Biochemist: The target is a response regulatory domain-containing protein from Bacteroidota.

Target sequence: MNFFENLFTKTAPQQHTIFIVEDNEAYANLLKEFLMLRFPKIFIIKHFVTGEDCLKESFQIPTVIIMDHLLNKNQSNAATGLSIIKKMKAANSKLNIILLSAQTEIEVVSKTIANYGAIYIPKNEKAFNKIEEQVKQFLKE

Starting minibinder: NVKKQLQDSFKDLVKKLEKSSDTDSILKEYLKHAEKVFKKYPDDTAATIFLAALRQLVRYKKGKRKDIESLFNYFFN

In silico complex, binder last:
Amino acid sequence: MNFFENLFTKTAPQQHTIFIVEDNEAYANLLKEFLMLRFPKIFIIKHFVTGEDCLKESFQIPTVIIMDHLLNKNQSNAATGLSIIKKMKAANSKLNIILLSAQTEIEVVSKTIANYGAIYIPKNEKAFNKIEEQVKQFLKE
Amino acid sequence: NVKKQLQDSFKDLVKKLEKSSDTDSILKEYLKHAEKVFKKYPDDTAATIFLAALRQLVRYKKGKRKDIESLFNYFFN
Repeated sequence: MNFFENLFTKTAPQQHTIFIVEDNEAYANLLKEFLMLRFPKIFIIKHFVTGEDCLKESFQIPTVIIMDHLLNKNQSNAATGLSIIKKMKAANSKLNIILLSAQTEIEVVSKTIANYGAIYIPKNEKAFNKIEEQVKQFLKE
Repeated sequence: NVKKQLQDSFKDLVKKLEKSSDTDSILKEYLKHAEKVFKKYPDDTAATIFLAALRQLVRYKKGKRKDIESLFNYFFN
């Protein structure tokens, strides 16, 4: 059962889940540990190196997806985070998605993200704090 | 100011790691320090990142300069 099939067959999860899609292993592990410290005992956190690997996932419907845009450093054919977000939002427009990216093309990224209802957070020194604030908002909804 | 305190602690950590071959003992010492700071300031972002970075170094037994630079980037700037 893949990500899309899971959207149609799963009941509401009893355990909150975060998906991190990031090809930088050290960054992903640091973010995972940060979130575990800030939200103790709330989330199961799963890490995927590509958006395609994330789409093969049959685990619970995630409470939030944290998606990097450029995922092709180690797999040159890996789709961009925005292209994966488009597919995810088309299947379920209520998915909570954060695009976490170092990309500086703000005009293009901001317009595309607004059309899909995703949140953009730049990869800078404030990123982890902004992610925490956004995750808190998603938990209240 | 918690960030400034931990930037100083990070500089001291780097100096100790450069002067000693006993990496494991030094990292465990700074992990205890990071846990104390986090317990005192549990809502502080710098305290959380410092602890998270040290837990990664100790858990995966990573003490090389490349690993330290990658995990502690928050404290360089």

Structural biologist: Every structure and binding effect here is predicted; none is measured.

Biochemist: Does the binder's Thr45→Val + Tyr74→Phe leave predicted binding unchanged?

Structural biologist: No, it goes up, and this becomes the parent for further substitutions. Val45 gives up threonine's hydrogen bond to target Asn129 but still touches it and adds target Phe34. Phe74 keeps target Glu125 and adds Asn124. Shedding hydroxyls probably suits this partly nonpolar surface, though neither substitution can be credited alone.

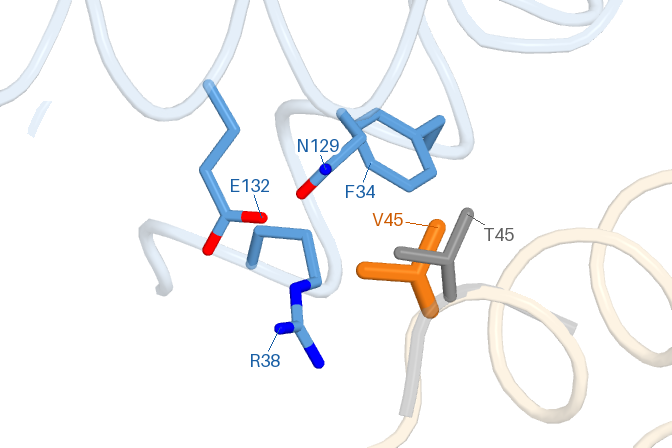
Thr45→Val, with the old side chain gray, the new one orange, and target Phe34, Arg38 and Asn129 blue. Only one of the repeated predictions is pictured each time, with dashes for its possible hydrogen bonds; a bond that most other predictions lack is treated as absent in the text.

Biochemist: Tighter or looser binding after Gln7→Lys + Gln56→Val?

Structural biologist: Tighter in the prediction, making this the new parent. Position 7 has no steady target contact either way. Val56 keeps glutamine's contact with target Asn29 and adds Glu33, so it seems the likelier contributor.

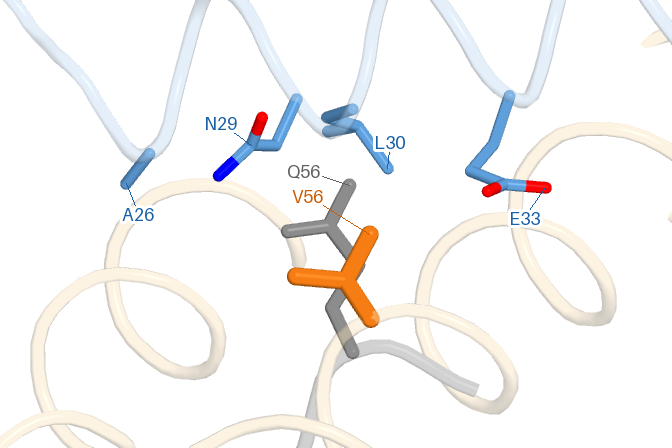
Gln56→Val with target Asn29, Leu30 and Glu33.

Biochemist: Is Arg55→Ile + Phe75→Arg expected to enhance or reduce affinity?

Structural biologist: It is expected to reduce it greatly. Ile55 loses the salt bridge to target Glu33. The parent's Phe75 nestles among target Tyr27, Leu30, Glu125 and Phe128, whereas Arg75 keeps only Tyr27. A charge probably fits that largely hydrophobic patch poorly.

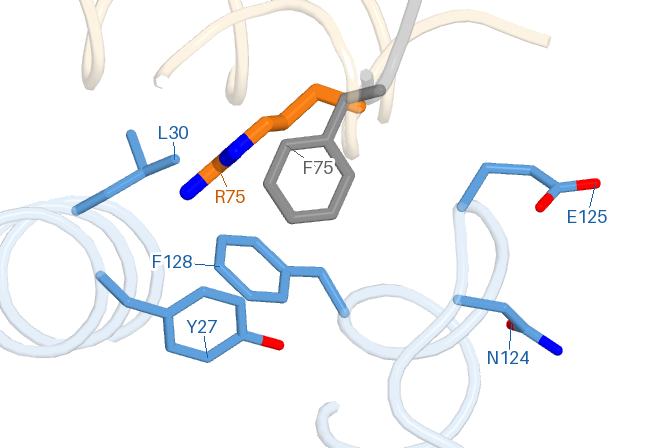
Phe75→Arg with target Tyr27, Leu30 and Phe128.

Biochemist: Does Asp44→Ser + Val45→Ile leave predicted binding unchanged?

Structural biologist: Yes, essentially, so the parent stays. Position 44 only grazes target Arg38 either way, and Ile45 meets target Phe34 and Asn129 just as valine does.

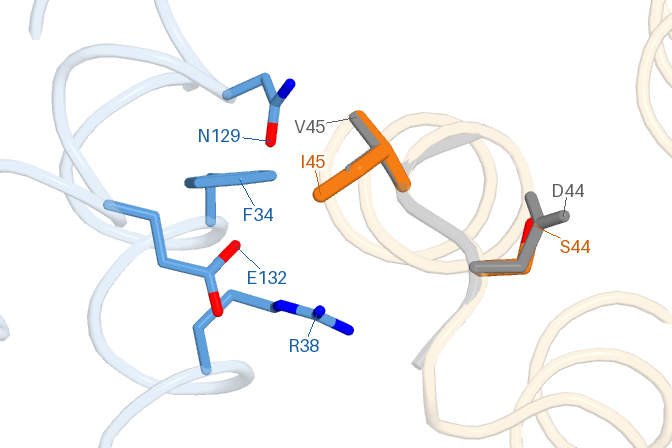
Asp44→Ser + Val45→Ile with target Phe34, Arg38 and Asn129.

Biochemist: Tighter or looser after Thr48→Met + Leu71→His?

Structural biologist: Predicted to be far looser, with no reliable placement of the binder. Methionine cannot reproduce Thr48's hydrogen bond to target Arg38, and histidine is more polar than Leu71, which lies against target Ala26, Tyr27 and Leu30. Either could be responsible.

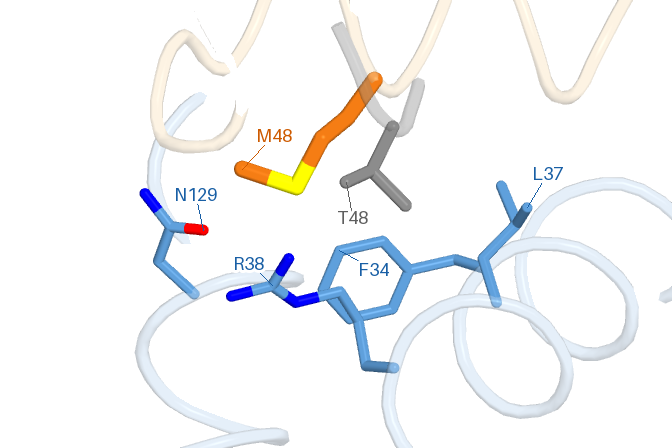
Thr48→Met with target Phe34, Leu37 and Arg38.

Biochemist: Should Ala52→Lys + Phe74→Met enhance or reduce affinity?

Structural biologist: A large reduction is expected, and the binding arrangement becomes uncertain. The parent's small Ala52 sits against target Glu33, where lysine may lack room despite its complementary charge. Met74 also removes the ring that meets target Asn124 and Glu125.

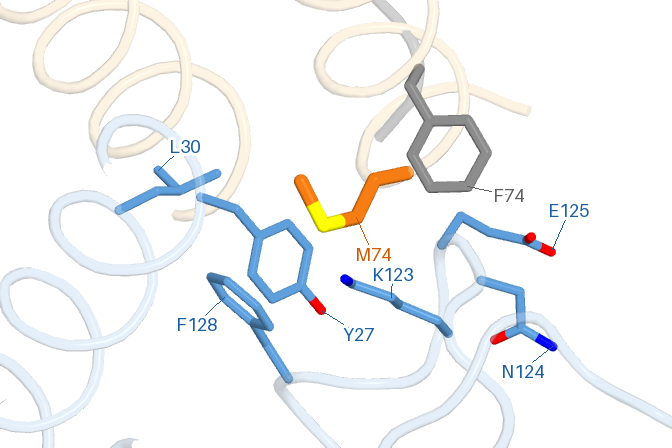
Phe74→Met with target Asn124, Glu125 and Phe128.

Biochemist: Does Arg55→Lys + Arg59→Lys leave modelled binding unchanged?

Structural biologist: Yes, about the same, and the parent is kept. Both arginines form salt bridges with target Glu33. Lys59 preserves its bridge, while Lys55 merely touches Glu33 and loses target Leu37, suggesting that the bridge from 55 is dispensable.

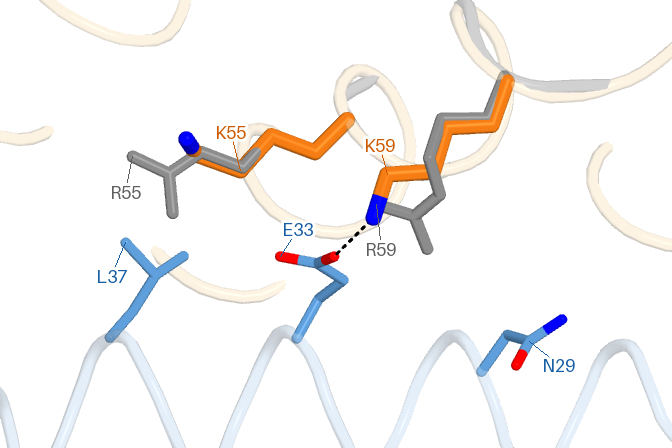
Arg55→Lys + Arg59→Lys with target Glu33 and Leu37.

Biochemist: Tighter or looser after Ala52→Leu + Leu71→Trp?

Structural biologist: Much looser, as modelled. Leu52 gains target Phe34, but Trp71 loses target Ala26, and the backbone hydrogen bonds from binder Pro42 and Asp43 to target Arg38 disappear. The added bulk may lever that loop away.

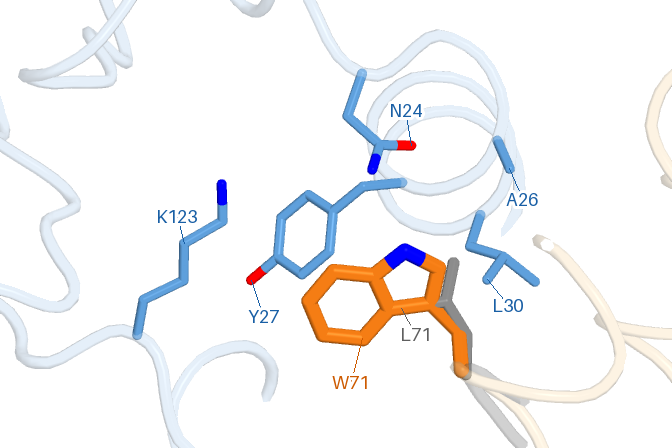
Leu71→Trp with target Ala26, Tyr27 and Leu30.

Biochemist: Is Asp44→Ala + Arg59→His expected to be affinity-enhancing or affinity-reducing?

Structural biologist: Expected to be strongly reducing. Ala44 stops grazing target Arg38, and His59 loses the bridge to target Glu33. Elsewhere, binder Phe38 leaves target Leu37, and binder Tyr60 loses its hydrogen bond to target Asn29. These wider losses may matter more than the bridge.

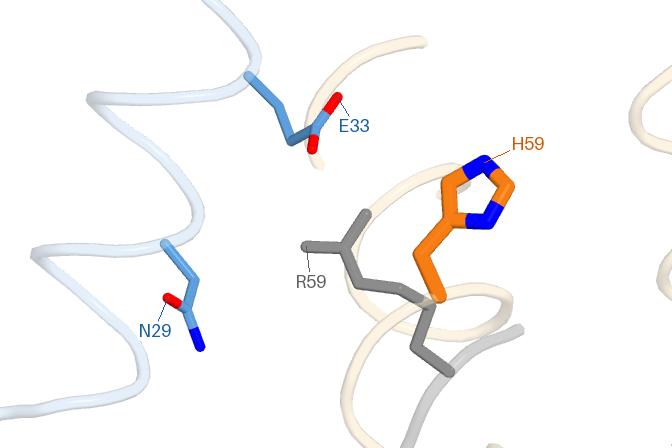
Arg59→His with target Asn29 and Glu33.

Biochemist: Does Thr48→Tyr + Arg55→Ile leave predicted binding unchanged?

Structural biologist: No, it drops sharply. Tyr48 still touches target Phe34, Leu37 and Arg38 but lacks threonine's hydrogen bond, and Ile55 cannot bridge to target Glu33. The binder shifts and loses its backbone bonds to target Arg38, perhaps because tyrosine is too large there.

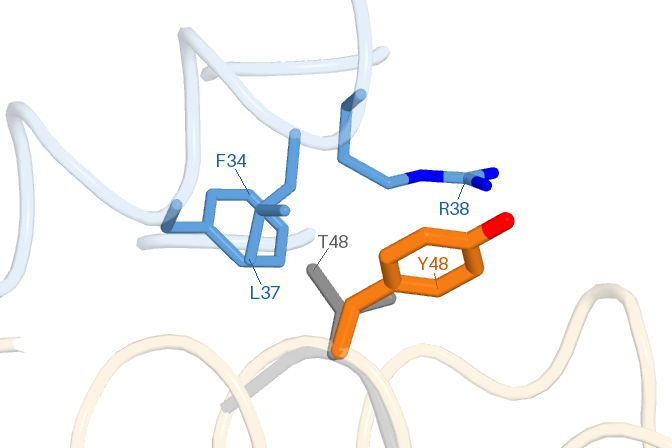
Thr48→Tyr with target Phe34, Leu37 and Arg38.

Biochemist: Tighter or looser after Ile49→Ala + Arg59→Lys?

Structural biologist: Far looser by prediction. Ile49 rests against target Phe34 and Phe128, while alanine only brushes target Leu30 and Phe34. Lys59 hardly reaches target Glu33 here, but it is tolerated in an earlier trial, so lost hydrophobic packing at 49 is the likelier cause.

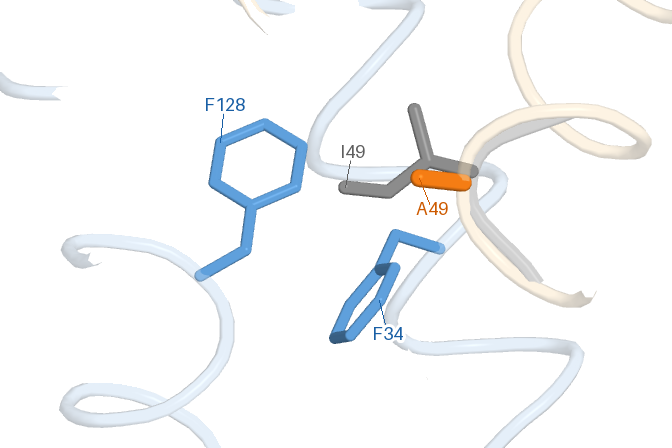
Ile49→Ala with target Phe34 and Phe128.

Biochemist: Should Arg55→Lys + Phe75→Leu enhance or reduce affinity?

Structural biologist: Neither is expected, so the parent stands. Lys55 again forgoes its salt bridge. Leu75 loses target Tyr27 and Leu30 but holds Glu125 and Phe128, so a smaller hydrophobic side chain apparently suffices.

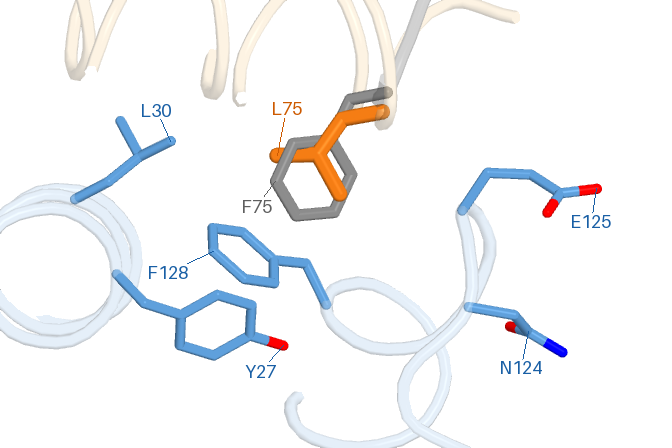
Phe75→Leu with target Tyr27, Glu125 and Phe128.

Biochemist: Does Asp44→Asn + Arg55→Tyr leave computed binding unchanged?

Structural biologist: Yes, roughly, and neither is carried forward. Asn44 still just skims target Arg38. Tyr55 lies against target Glu33 and Leu37 as arginine does, suggesting that this position needs no charge.

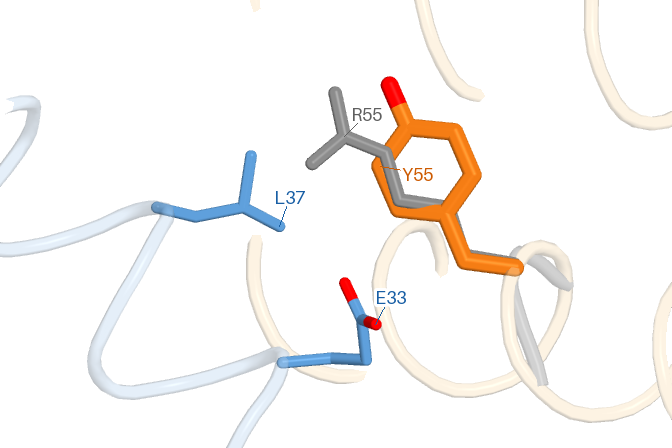
Arg55→Tyr with target Glu33 and Leu37.

Biochemist: Tighter or looser after Arg59→Gln + Phe74→Val?

Structural biologist: Neither, really, in the prediction, so the parent remains. Gln59 gives up the bridge to target Glu33, and Val74 leaves target Asn124 and scarcely reaches Glu125. The contacts don't explain why these losses cost so little.

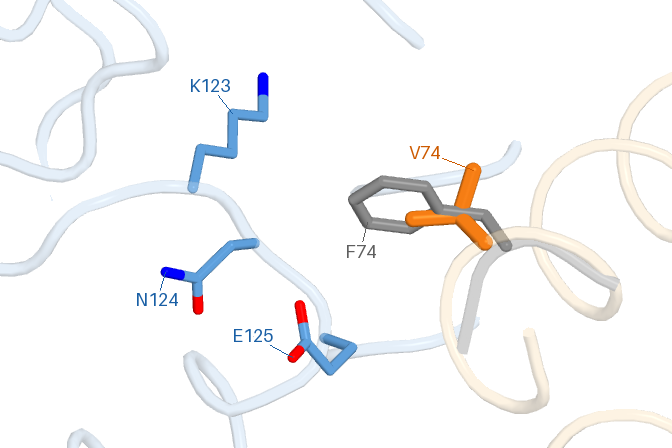
Phe74→Val with target Asn124 and Glu125.

Biochemist: Is Val45→Ser + Ala52→Val expected to enhance or reduce affinity?

Structural biologist: It is expected to reduce it. Ser45 loses target Phe34 and only grazes Asn129. Val52 adds target Leu30 and Phe34, but binder Thr48 comes off target Leu37 and binder Ile49 off target Phe34, as though valine props the helices apart.

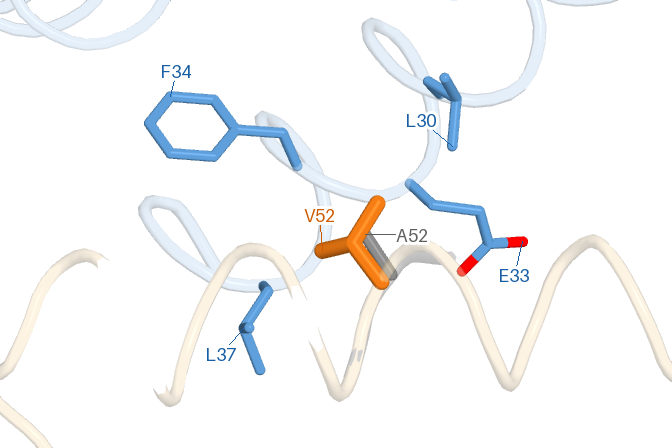
Ala52→Val with target Leu30, Glu33 and Phe34.

Biochemist: Does Pro42→Glu + Ala52→Asp leave predicted binding unchanged?

Structural biologist: No, it falls steeply, and no dependable complex emerges. Asp52 would put a negative charge beside target Glu33, and replacing proline may loosen the loop whose backbone bonds to target Arg38.

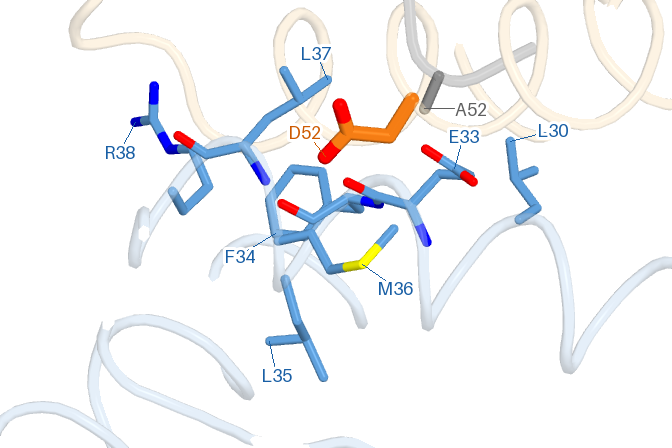
Ala52→Asp, laid onto the parent's pose, with target Leu30, Glu33 and Phe34.

Biochemist: Which design is best overall?

Structural biologist: The parent from the second trial, carrying Gln7→Lys + Thr45→Val + Gln56→Val + Tyr74→Phe. It is predicted to bind far better than the start, with a confidently modelled interface.

Final sequence: NVKKQLKDSFKDLVKKLEKSSDTDSILKEYLKHAEKVFKKYPDDVAATIFLAALRVLVRYKKGKRKDIESLFNFFFN

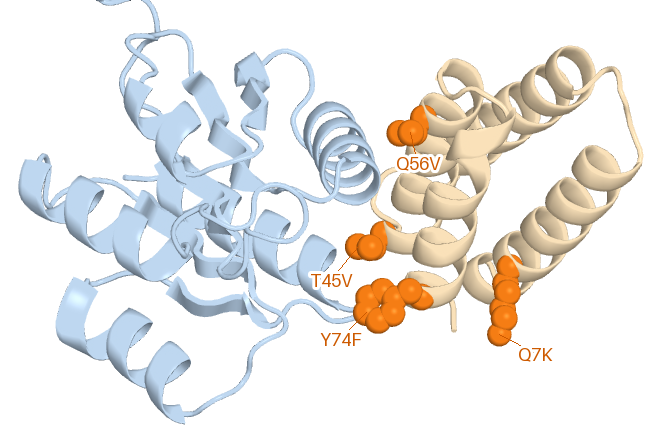
The final complex, with the target pale blue, the binder pale orange, and side chains that differ from the start as orange spheres.

Biochemist: What does this target want from a binder?

Structural biologist: The predictions favor closely fitted nonpolar side chains over target Tyr27, Leu30, Phe34, Leu37 and Phe128. On the binder, that means valine or isoleucine at 45, isoleucine at 49, leucine at 71, and phenylalanine or leucine at 75, with small Ala52 and compact Val56 against target Glu33. They also favor hydrogen bonds to target Arg38 from binder Thr48 and the backbone of Pro42 and Asp43.

Other binder positions are more forgiving: 44 accepts serine or asparagine, 55 lysine or tyrosine, 59 lysine or glutamine, and 74 valine. Either salt bridge to target Glu33 appears expendable while the other remains.

The predictions disfavor designs that enlarge binder position 48 or 52, shrink 49, or carry serine at 45, isoleucine at 55, histidine at 59, histidine or tryptophan at 71, or arginine at 75. Because the substitutions come in pairs, each of these single-position preferences is an inference.